The target is an SH3 domain-containing protein from Actinomadura.

Target sequence: MRSTIRTGIALSISGLATGGLALLAPASEAQVTTAPTSVAVAQRPPVCRYTVEARHGLHVRQKPGGRILGVLPNGKIIFADCRATHGWVQLRGGVKQKFVGKYVAHRYLARY

Starting nanobody, numbered sequentially along the chain: EVQLVESGGGLVQAGGSLRLSCVASGITISNSPLAWYRQPPGNERDWVATIMEGSAHYADSVKGRFTVSRDNAKNTLYLQMNSLEPEDTATYYCWDSNAKIWGQGTLVTVSS

Predicted starting complex, target first:
């Protein structure tokens, strides 16, 4: 439901008016350098390419530190989140569908 | 709103070639890691190939025979499949790991 914001919004200025002197400046210029929280809103975690560096394979887990669902072989190229959360990343590609969205320990991945 | 639609599947004899297409709408694919997956009859969906910016990566079973590419102007991902074998018979799916969406699939049947 959008959004029919009134066009007049603008107008409302605003209003007004406070008086003229505005010219002033009043406007507050609170400059909001609102630095947009670009990270929080417009950006998804990027996906990175990794090689698995785990001599006996790397466990895929349902949740960080949780139940083991399978093993990725040493040397496999995979795609996962670039940024780890508490040492874990979610798999995004290069693996069977059932492992997409599941977790591996980031320390056994080398960026590639 | 966001969709991936695969096409180009069909029946082909072993040794033949097909080119699959995946047209995206509602998103711009130029920056997305895009992948092809396939699901052989009675089996799980598994990874085939991924293209990410300047590089393409392939499952061992298709290296040298399949080529993934994209055309950013047409918002389309391609999979060129050469030297097809009966084991390549599967439904092929497009996957966008940023948007976390799958296409509906296109069936490829390779007869011997």
């Amino acid at each position: 439901m959008r959004s029919t914001i009134r066009t007049g919004i603008a107008l409302s200025i605003s209003g007004l008016a406070t008086g003229g002197l505005a010219l002033l400046a009043p406007a507050s210029e609170a400059q909001v350098t609102t630095a947009p929280t670009s990270v929080a809103v417009a950006q998804r975690p990027p996906v990175c390419r990794y090689t698995v560096e785990a001599r006996h394979g790397l466990h895929v887990r349902q949740k960080p530190g949780g139940r083991i669902l399978g093993v990725l072989p040493n040397g496999k190229i995979i795609f996962a989140d670039c940024r780890a959360t508490h040492g874990w990343v979610q798999l995004r590609g290069g693996v069977k569908q059932k492992f997409v969205g599941k977790y591996v320990a980031h320390r056994y991945l080398a960026r590639y | 709103e966001v969709q991936l639609v695969e096409s180009g599947g069909g029946l082909v004899q072993a040794g033949g070639s097909l080119r699959l297409s995946c047209v995206a709408s509602g998103i711009t694919i130029s920056n997305s890691p895009l992948a092809w997956y396939r699901q052989p009859p009675g089996n799980e969906r598994d990874w085939v190939a991924t293209i990410m910016e300047g590089s393409a990566h392939y499952a061992d079973s298709v290296k040298g025979r399949f080529t993934v590419s994209r055309d950013n102007a047409k918002n389309t991902l391609y999979l060129q499949m050469n030297s097809l074998e009966p084991e390549d018979t599967a439904t092929y799916y497009c996957w966008d790991s940023n948007a976390k969406i799958w296409g509906q699939g296109t069936l490829v049947t390779v007869s011997s």

All structures, and all judgments of whether a substitution strengthens, weakens or preserves binding, come from computation rather than measurement.

## Round 1: S55E

In silico, the affinity of the S55E variant is on par with that of the starting design. In the binder's CDR2, S55 hydrogen-bonds to target R49, and glutamate turns this into a salt bridge. Binder M52 meanwhile loses its packing against R49, which may offset the added attraction. The starting design remains the running best.

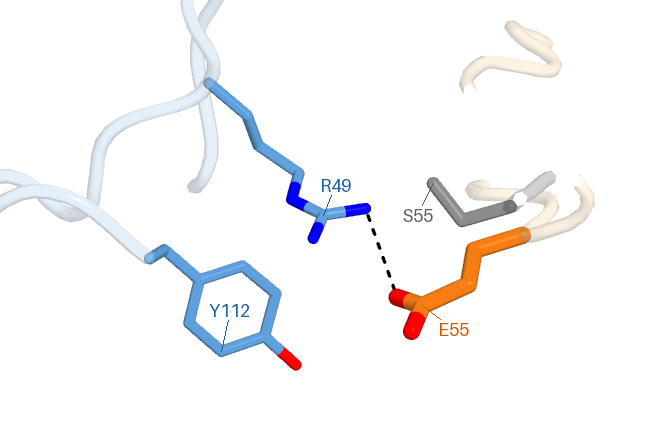
S55E beside target R49 and Y112, with the old side chain in gray, the new one in orange and target residues in blue. In every panel, a dashed line is a polar contact in that particular model; the text counts only contacts that most of the models share.

## Round 2: K100M

What K100M produces is tighter predicted binding. The CDR3 lysine places a positive charge near target R92, whereas neutral methionine packs against target R44 and R92. Its flexible, nonpolar chain plausibly suits the aliphatic stems of these arginines, outweighing lost packing between binder Y37 and target Q97 and between binder M52 and target R49. K100M is carried forward.

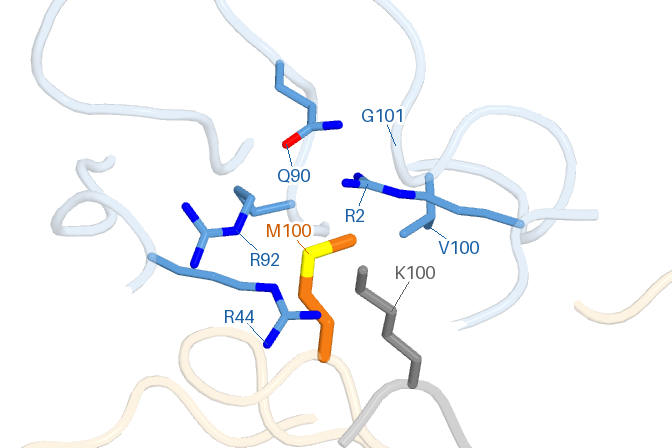
K100M with nearby target residues, including R44 and R92.

## Round 3: P33Y

If P33Y is made in this binder, predicted binding goes down sharply. Proline and tyrosine at this CDR1 position both pack against target V47, but binder M100 loses touch with target R92, and binder E44 trades packing on target K96 for K98. The large ring may be too bulky to sit here without disturbing the rest of the interface. P33 is retained.

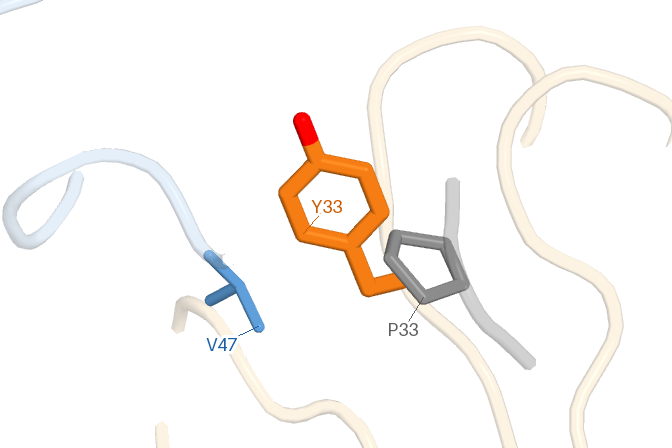
P33Y next to target V47.

## Round 4: M52Q

The computed affinity of the M52Q variant declines relative to the running best. M52, in CDR2, rests against target C48 and F79. Glutamine gives up both for a hydrogen bond to the backbone of target V47, apparently a poor exchange for nonpolar contact. The substitution is dropped.

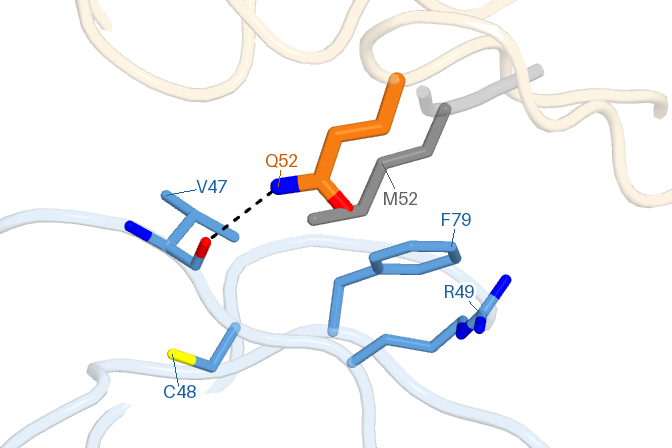
M52Q among target V47, C48, R49 and F79.

## Round 5: A99K

A99K leaves modelled binding essentially unaltered. The backbone of A99, in CDR3, hydrogen-bonds to target R44, while lysine only grazes that residue. Neither the lost bond nor the added positive charge seems to matter much, and A99 stays.

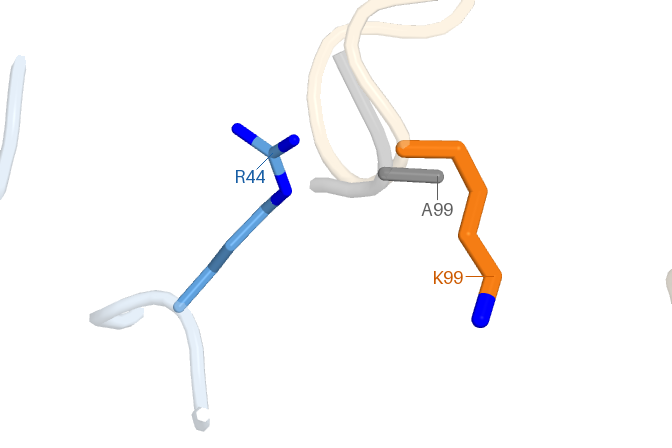
A99K near target R44.

## Round 6: A99E

With A99E, predicted binding again stays put. Glutamate also loses the backbone hydrogen bond and scarcely reaches target R44, although the backbone of binder N98 now bonds to that arginine. Opposite charges giving the same result suggest that this side chain lies at the margin of the interface. The running best is unchanged.

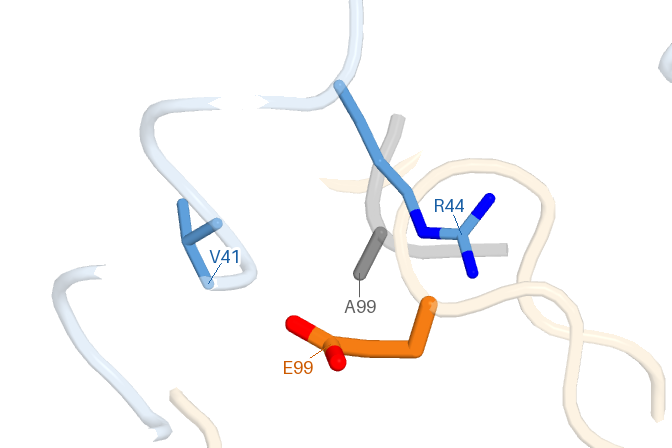
A99E with target V41 and R44.

## Round 7: T50I

In silico, the T50I variant's affinity falls below that of the running best. Threonine and isoleucine at this CDR2 position both pack against target F79. The variant even gains contacts elsewhere, including binder Y37 with target Q97 and binder W47 with target V95, so the contacts do not explain the decline. T50 is kept.

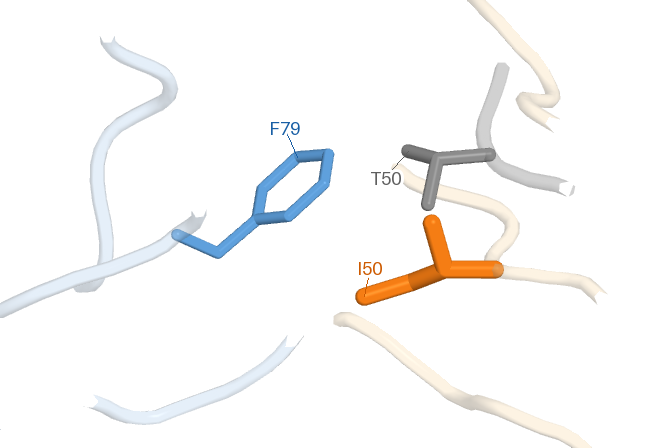
T50I against target F79.

## Round 8: S97T

What S97T produces is much weaker predicted binding. S97, in CDR3, packs against target V47 and R92, and hydrogen-bonds to R92 through both its backbone and its hydroxyl. Threonine keeps the packing and the backbone bond but loses the hydroxyl's bond to the R92 main chain. Binder W95 and M100 also lose contacts with R92, and binder M52 with target C48. The extra methyl group probably crowds a tight site, and the substitution is discarded.

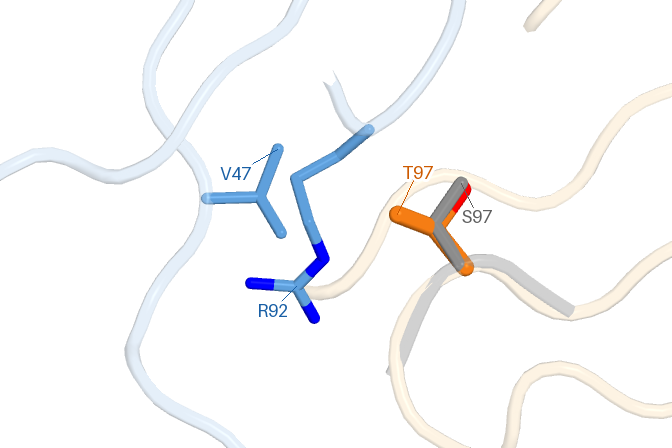
S97T with target V47 and R92, the old binder superimposed on the new pose.

## Round 9: S97R

If S97R is made instead, predicted binding also drops steeply. The variant yields no reliable bound arrangement, so its contacts cannot be described. A long, positive side chain would be expected to fit poorly where serine nestles against target V47 and the positive R92, but this remains an inference. S97 is retained.

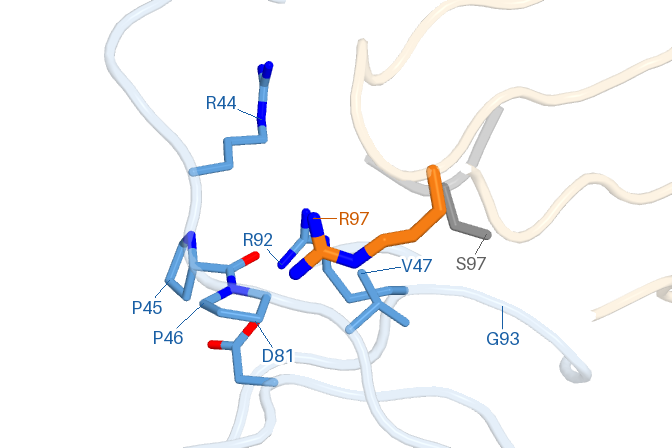
S97R laid onto the earlier design's pose, with target residues including V47, R92 and G93.

## Round 10: M52F

The modelled affinity of the M52F variant improves over the running best. Where methionine touches target C48 and F79, phenylalanine packs against target R49 and F79, and its backbone hydrogen-bonds to R49. Binder E53 gains a salt bridge to R49 and binder P33 reaches F79, although some packing on target K96 is lost and binder H57 leaves F79. A flat aromatic ring likely suits a surface formed by another ring and an arginine. M52F joins K100M in the running best.

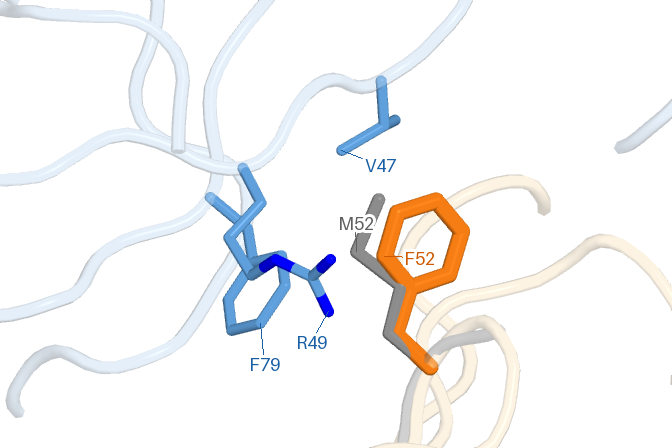
M52F with target V47, R49 and F79, the old binder superimposed on the new pose.

## Round 11: F52I

F52I yields weaker computed binding. Isoleucine packs against target V47, R49 and F79 but lacks the backbone hydrogen bond to R49. The binder shifts, and its P33, H57 and S97 lose packing on target F79, I77 and V47, respectively. New contacts, such as binder W47 with F79, apparently fail to compensate for losing the ring. F52 stays.

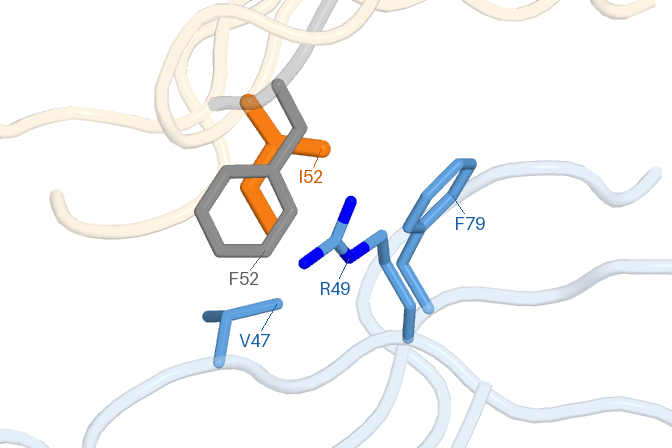
F52I among target V47, R49 and F79.

## Round 12: F52L

With F52L, predicted binding goes down by a wide margin. Leucine keeps the contact with target F79 but neither packs against nor bonds to target R49. The pose moves, the salt bridge from binder E53 to R49 breaks, and binder H57 leaves target I77. Together with isoleucine and methionine, this suggests that the site prefers an aromatic shape to hydrophobicity alone. The substitution is not kept.

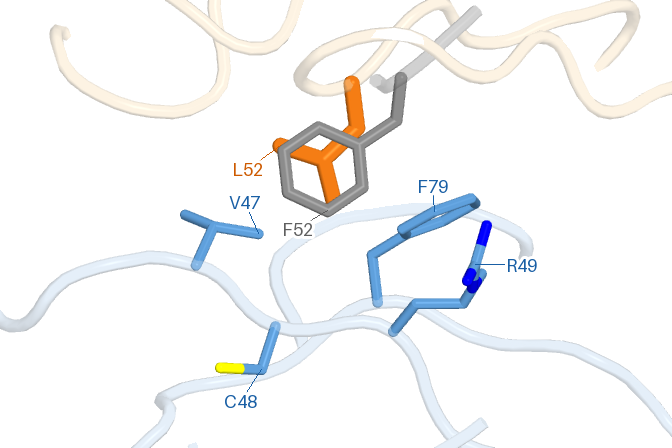
F52L among target V47, C48, R49 and F79.

## Round 13: S97A

In silico, the S97A variant's affinity declines relative to the running best. Alanine preserves the backbone hydrogen bond and packing with target R92, but has no hydroxyl to bond with that residue's main chain and no longer touches target V47. The penalty is milder than for threonine or arginine, consistent with a site that needs the hydroxyl and tolerates extra bulk even less than its removal. S97 is retained.

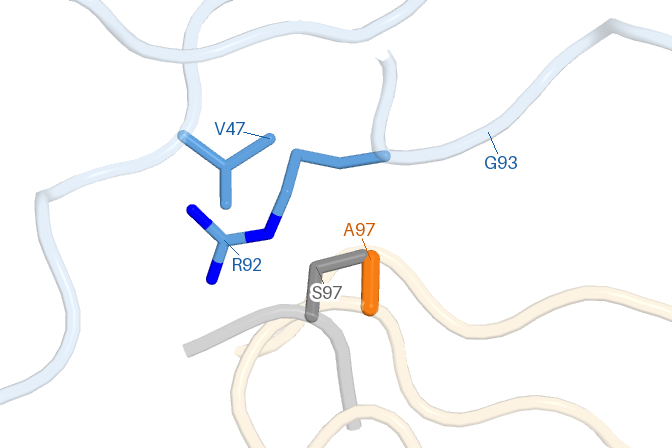
S97A beside target V47, R92 and G93.

## Round 14: A99I

What A99I produces is weaker predicted binding. Like lysine and glutamate, isoleucine loses the backbone hydrogen bond to target R44 and makes only glancing contact, so that loss alone cannot account for the result. Here the binder also shifts, and its P33 separates from target F79. The β-branched side chain may constrain CDR3 unfavorably. A99 is kept.

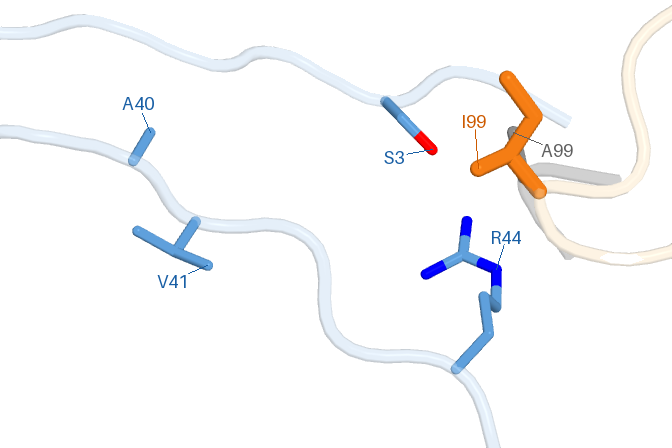
A99I with nearby target residues, including V41 and R44.

## Round 15: M100R

If M100R is made, modelled binding stays about the same. Arginine packs against target R44 and R92 as methionine does, despite sharing their charge. The pose shifts, and binder S97 and N98 lose their backbone hydrogen bonds to R92. The contacts do not explain why this costs so little, but the result suggests that the gain from K100M owes more to packing than to charge removal alone. M100 remains.

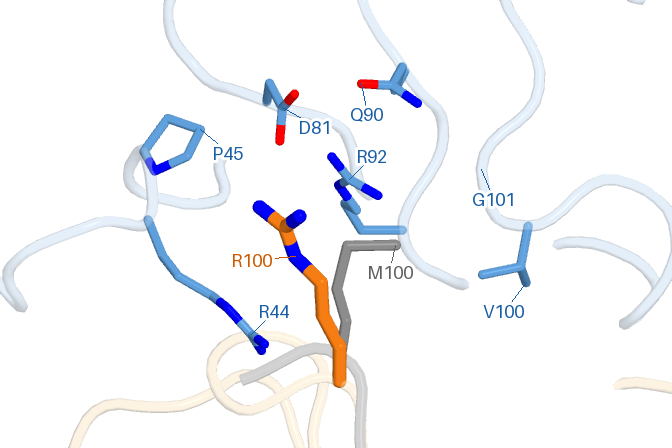
M100R with surrounding target residues, including R44 and R92.

## Round 16: H57F

The computed affinity of the H57F variant is lower than that of the running best. H57, in CDR2, hydrogen-bonds to target R49 and packs against R49 and I77. Phenylalanine extends the packing to target F79 and Y112 but cannot form the hydrogen bond, and the backbone bond from binder F52 to R49 also disappears. Polar contact with R49 seems to be worth more than the added surface, and H57 stays.

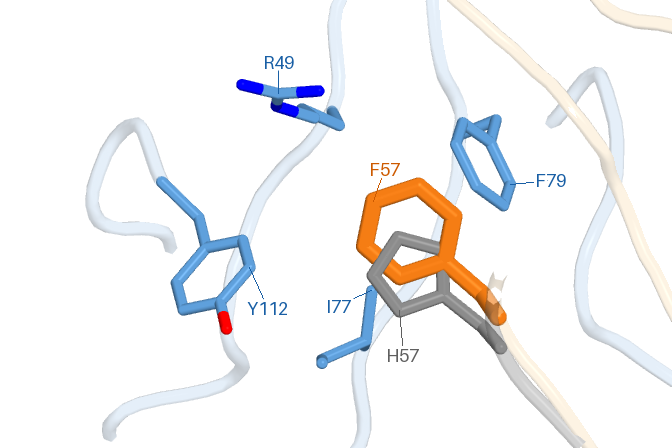
H57F among target R49, I77, F79 and Y112.

## Round 17: P33V

P33V gives tighter predicted binding. Proline touches target V47 and F79, whereas valine touches only V47, and the binder settles into a shifted pose. Binder S32 gains a hydrogen bond to target R44, and binder E44 and D46 pack against target K96. In exchange, the bonds from binder F52 and E53 to target R49, and from binder A99 to target R44, are lost. Unlike tyrosine, compact valine may allow a better overall seating, though no single contact explains the gain. P33V is carried forward.

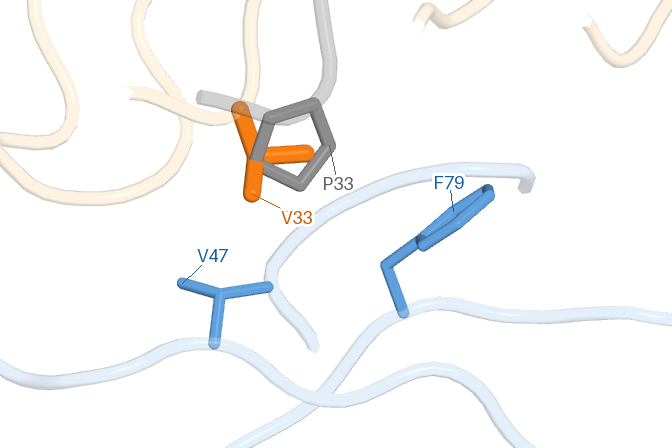
P33V beside target V47 and F79.

## Round 18: N98Q

With N98Q, predicted binding holds steady. N98, in CDR3, packs against target R44 and V47 and hydrogen-bonds to target P45 and R92. Glutamine keeps these bonds and adds one to the R44 backbone, but loses the packing. Binder A99 and M100 gain contacts with R44 while binder S32 and D96 lose theirs, so the changes appear to cancel. N98 is retained.

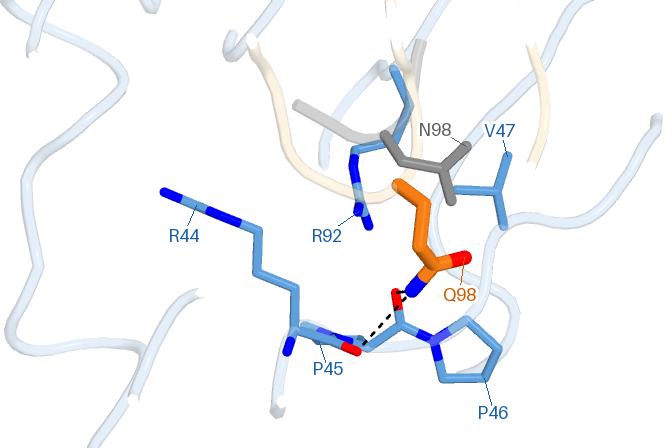
N98Q with target R44, P45, P46, V47 and R92.

## The resulting design

The best design overall carries P33V, M52F and K100M. It is predicted to bind far better than the starting nanobody, with a confidently modelled interface.

Final sequence: EVQLVESGGGLVQAGGSLRLSCVASGITISNSVLAWYRQPPGNERDWVATIFEGSAHYADSVKGRFTVSRDNAKNTLYLQMNSLEPEDTATYYCWDSNAMIWGQGTLVTVSS

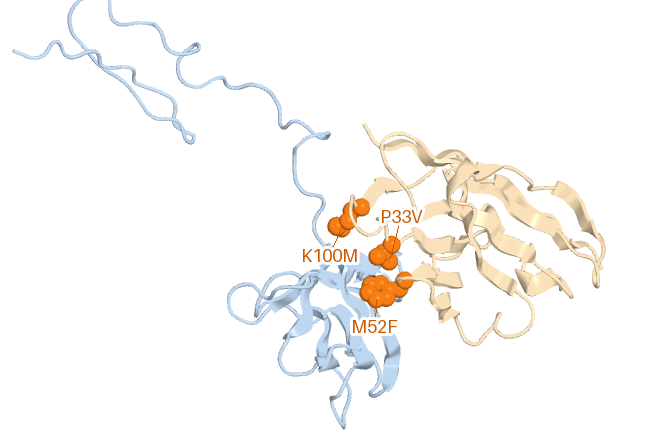
The final complex, with the target in pale blue, the binder in pale orange and side chains that differ from the start as orange spheres.

## What the predictions favor

Against target R49 and F79, the predictions favor an aromatic ring at binder position 52 over aliphatic or amide side chains. They also prefer the hydrogen-bonding H57 to phenylalanine and T50 to isoleucine. Over target V47, position 33 does best with a compact nonpolar residue such as valine, and tyrosine is best avoided.

At target R92, binder position 97 calls for serine, which is small and bonds to the main chain; every replacement tried is predicted to weaken binding. Position 100 favors a long side chain that packs against R92, with methionine and arginine comparable and lysine poorer. The substitutions tried at 55, 98 and 99 offer no predicted gain, and isoleucine at 99 is unfavorable.

The rest of the modelled interface is not tested by substitution. Binder E44 and D46 form salt bridges with target K96, and E44 also with K98. Binder Y37, R45, W47 and W102 engage the target stretch from G94 to Q97, W95 contacts target R92 and V100, and S32 and D96 hold target R44. Overall, the predictions favor a close fit around target V47, R49, F79 and R92 over extra bulk or charge.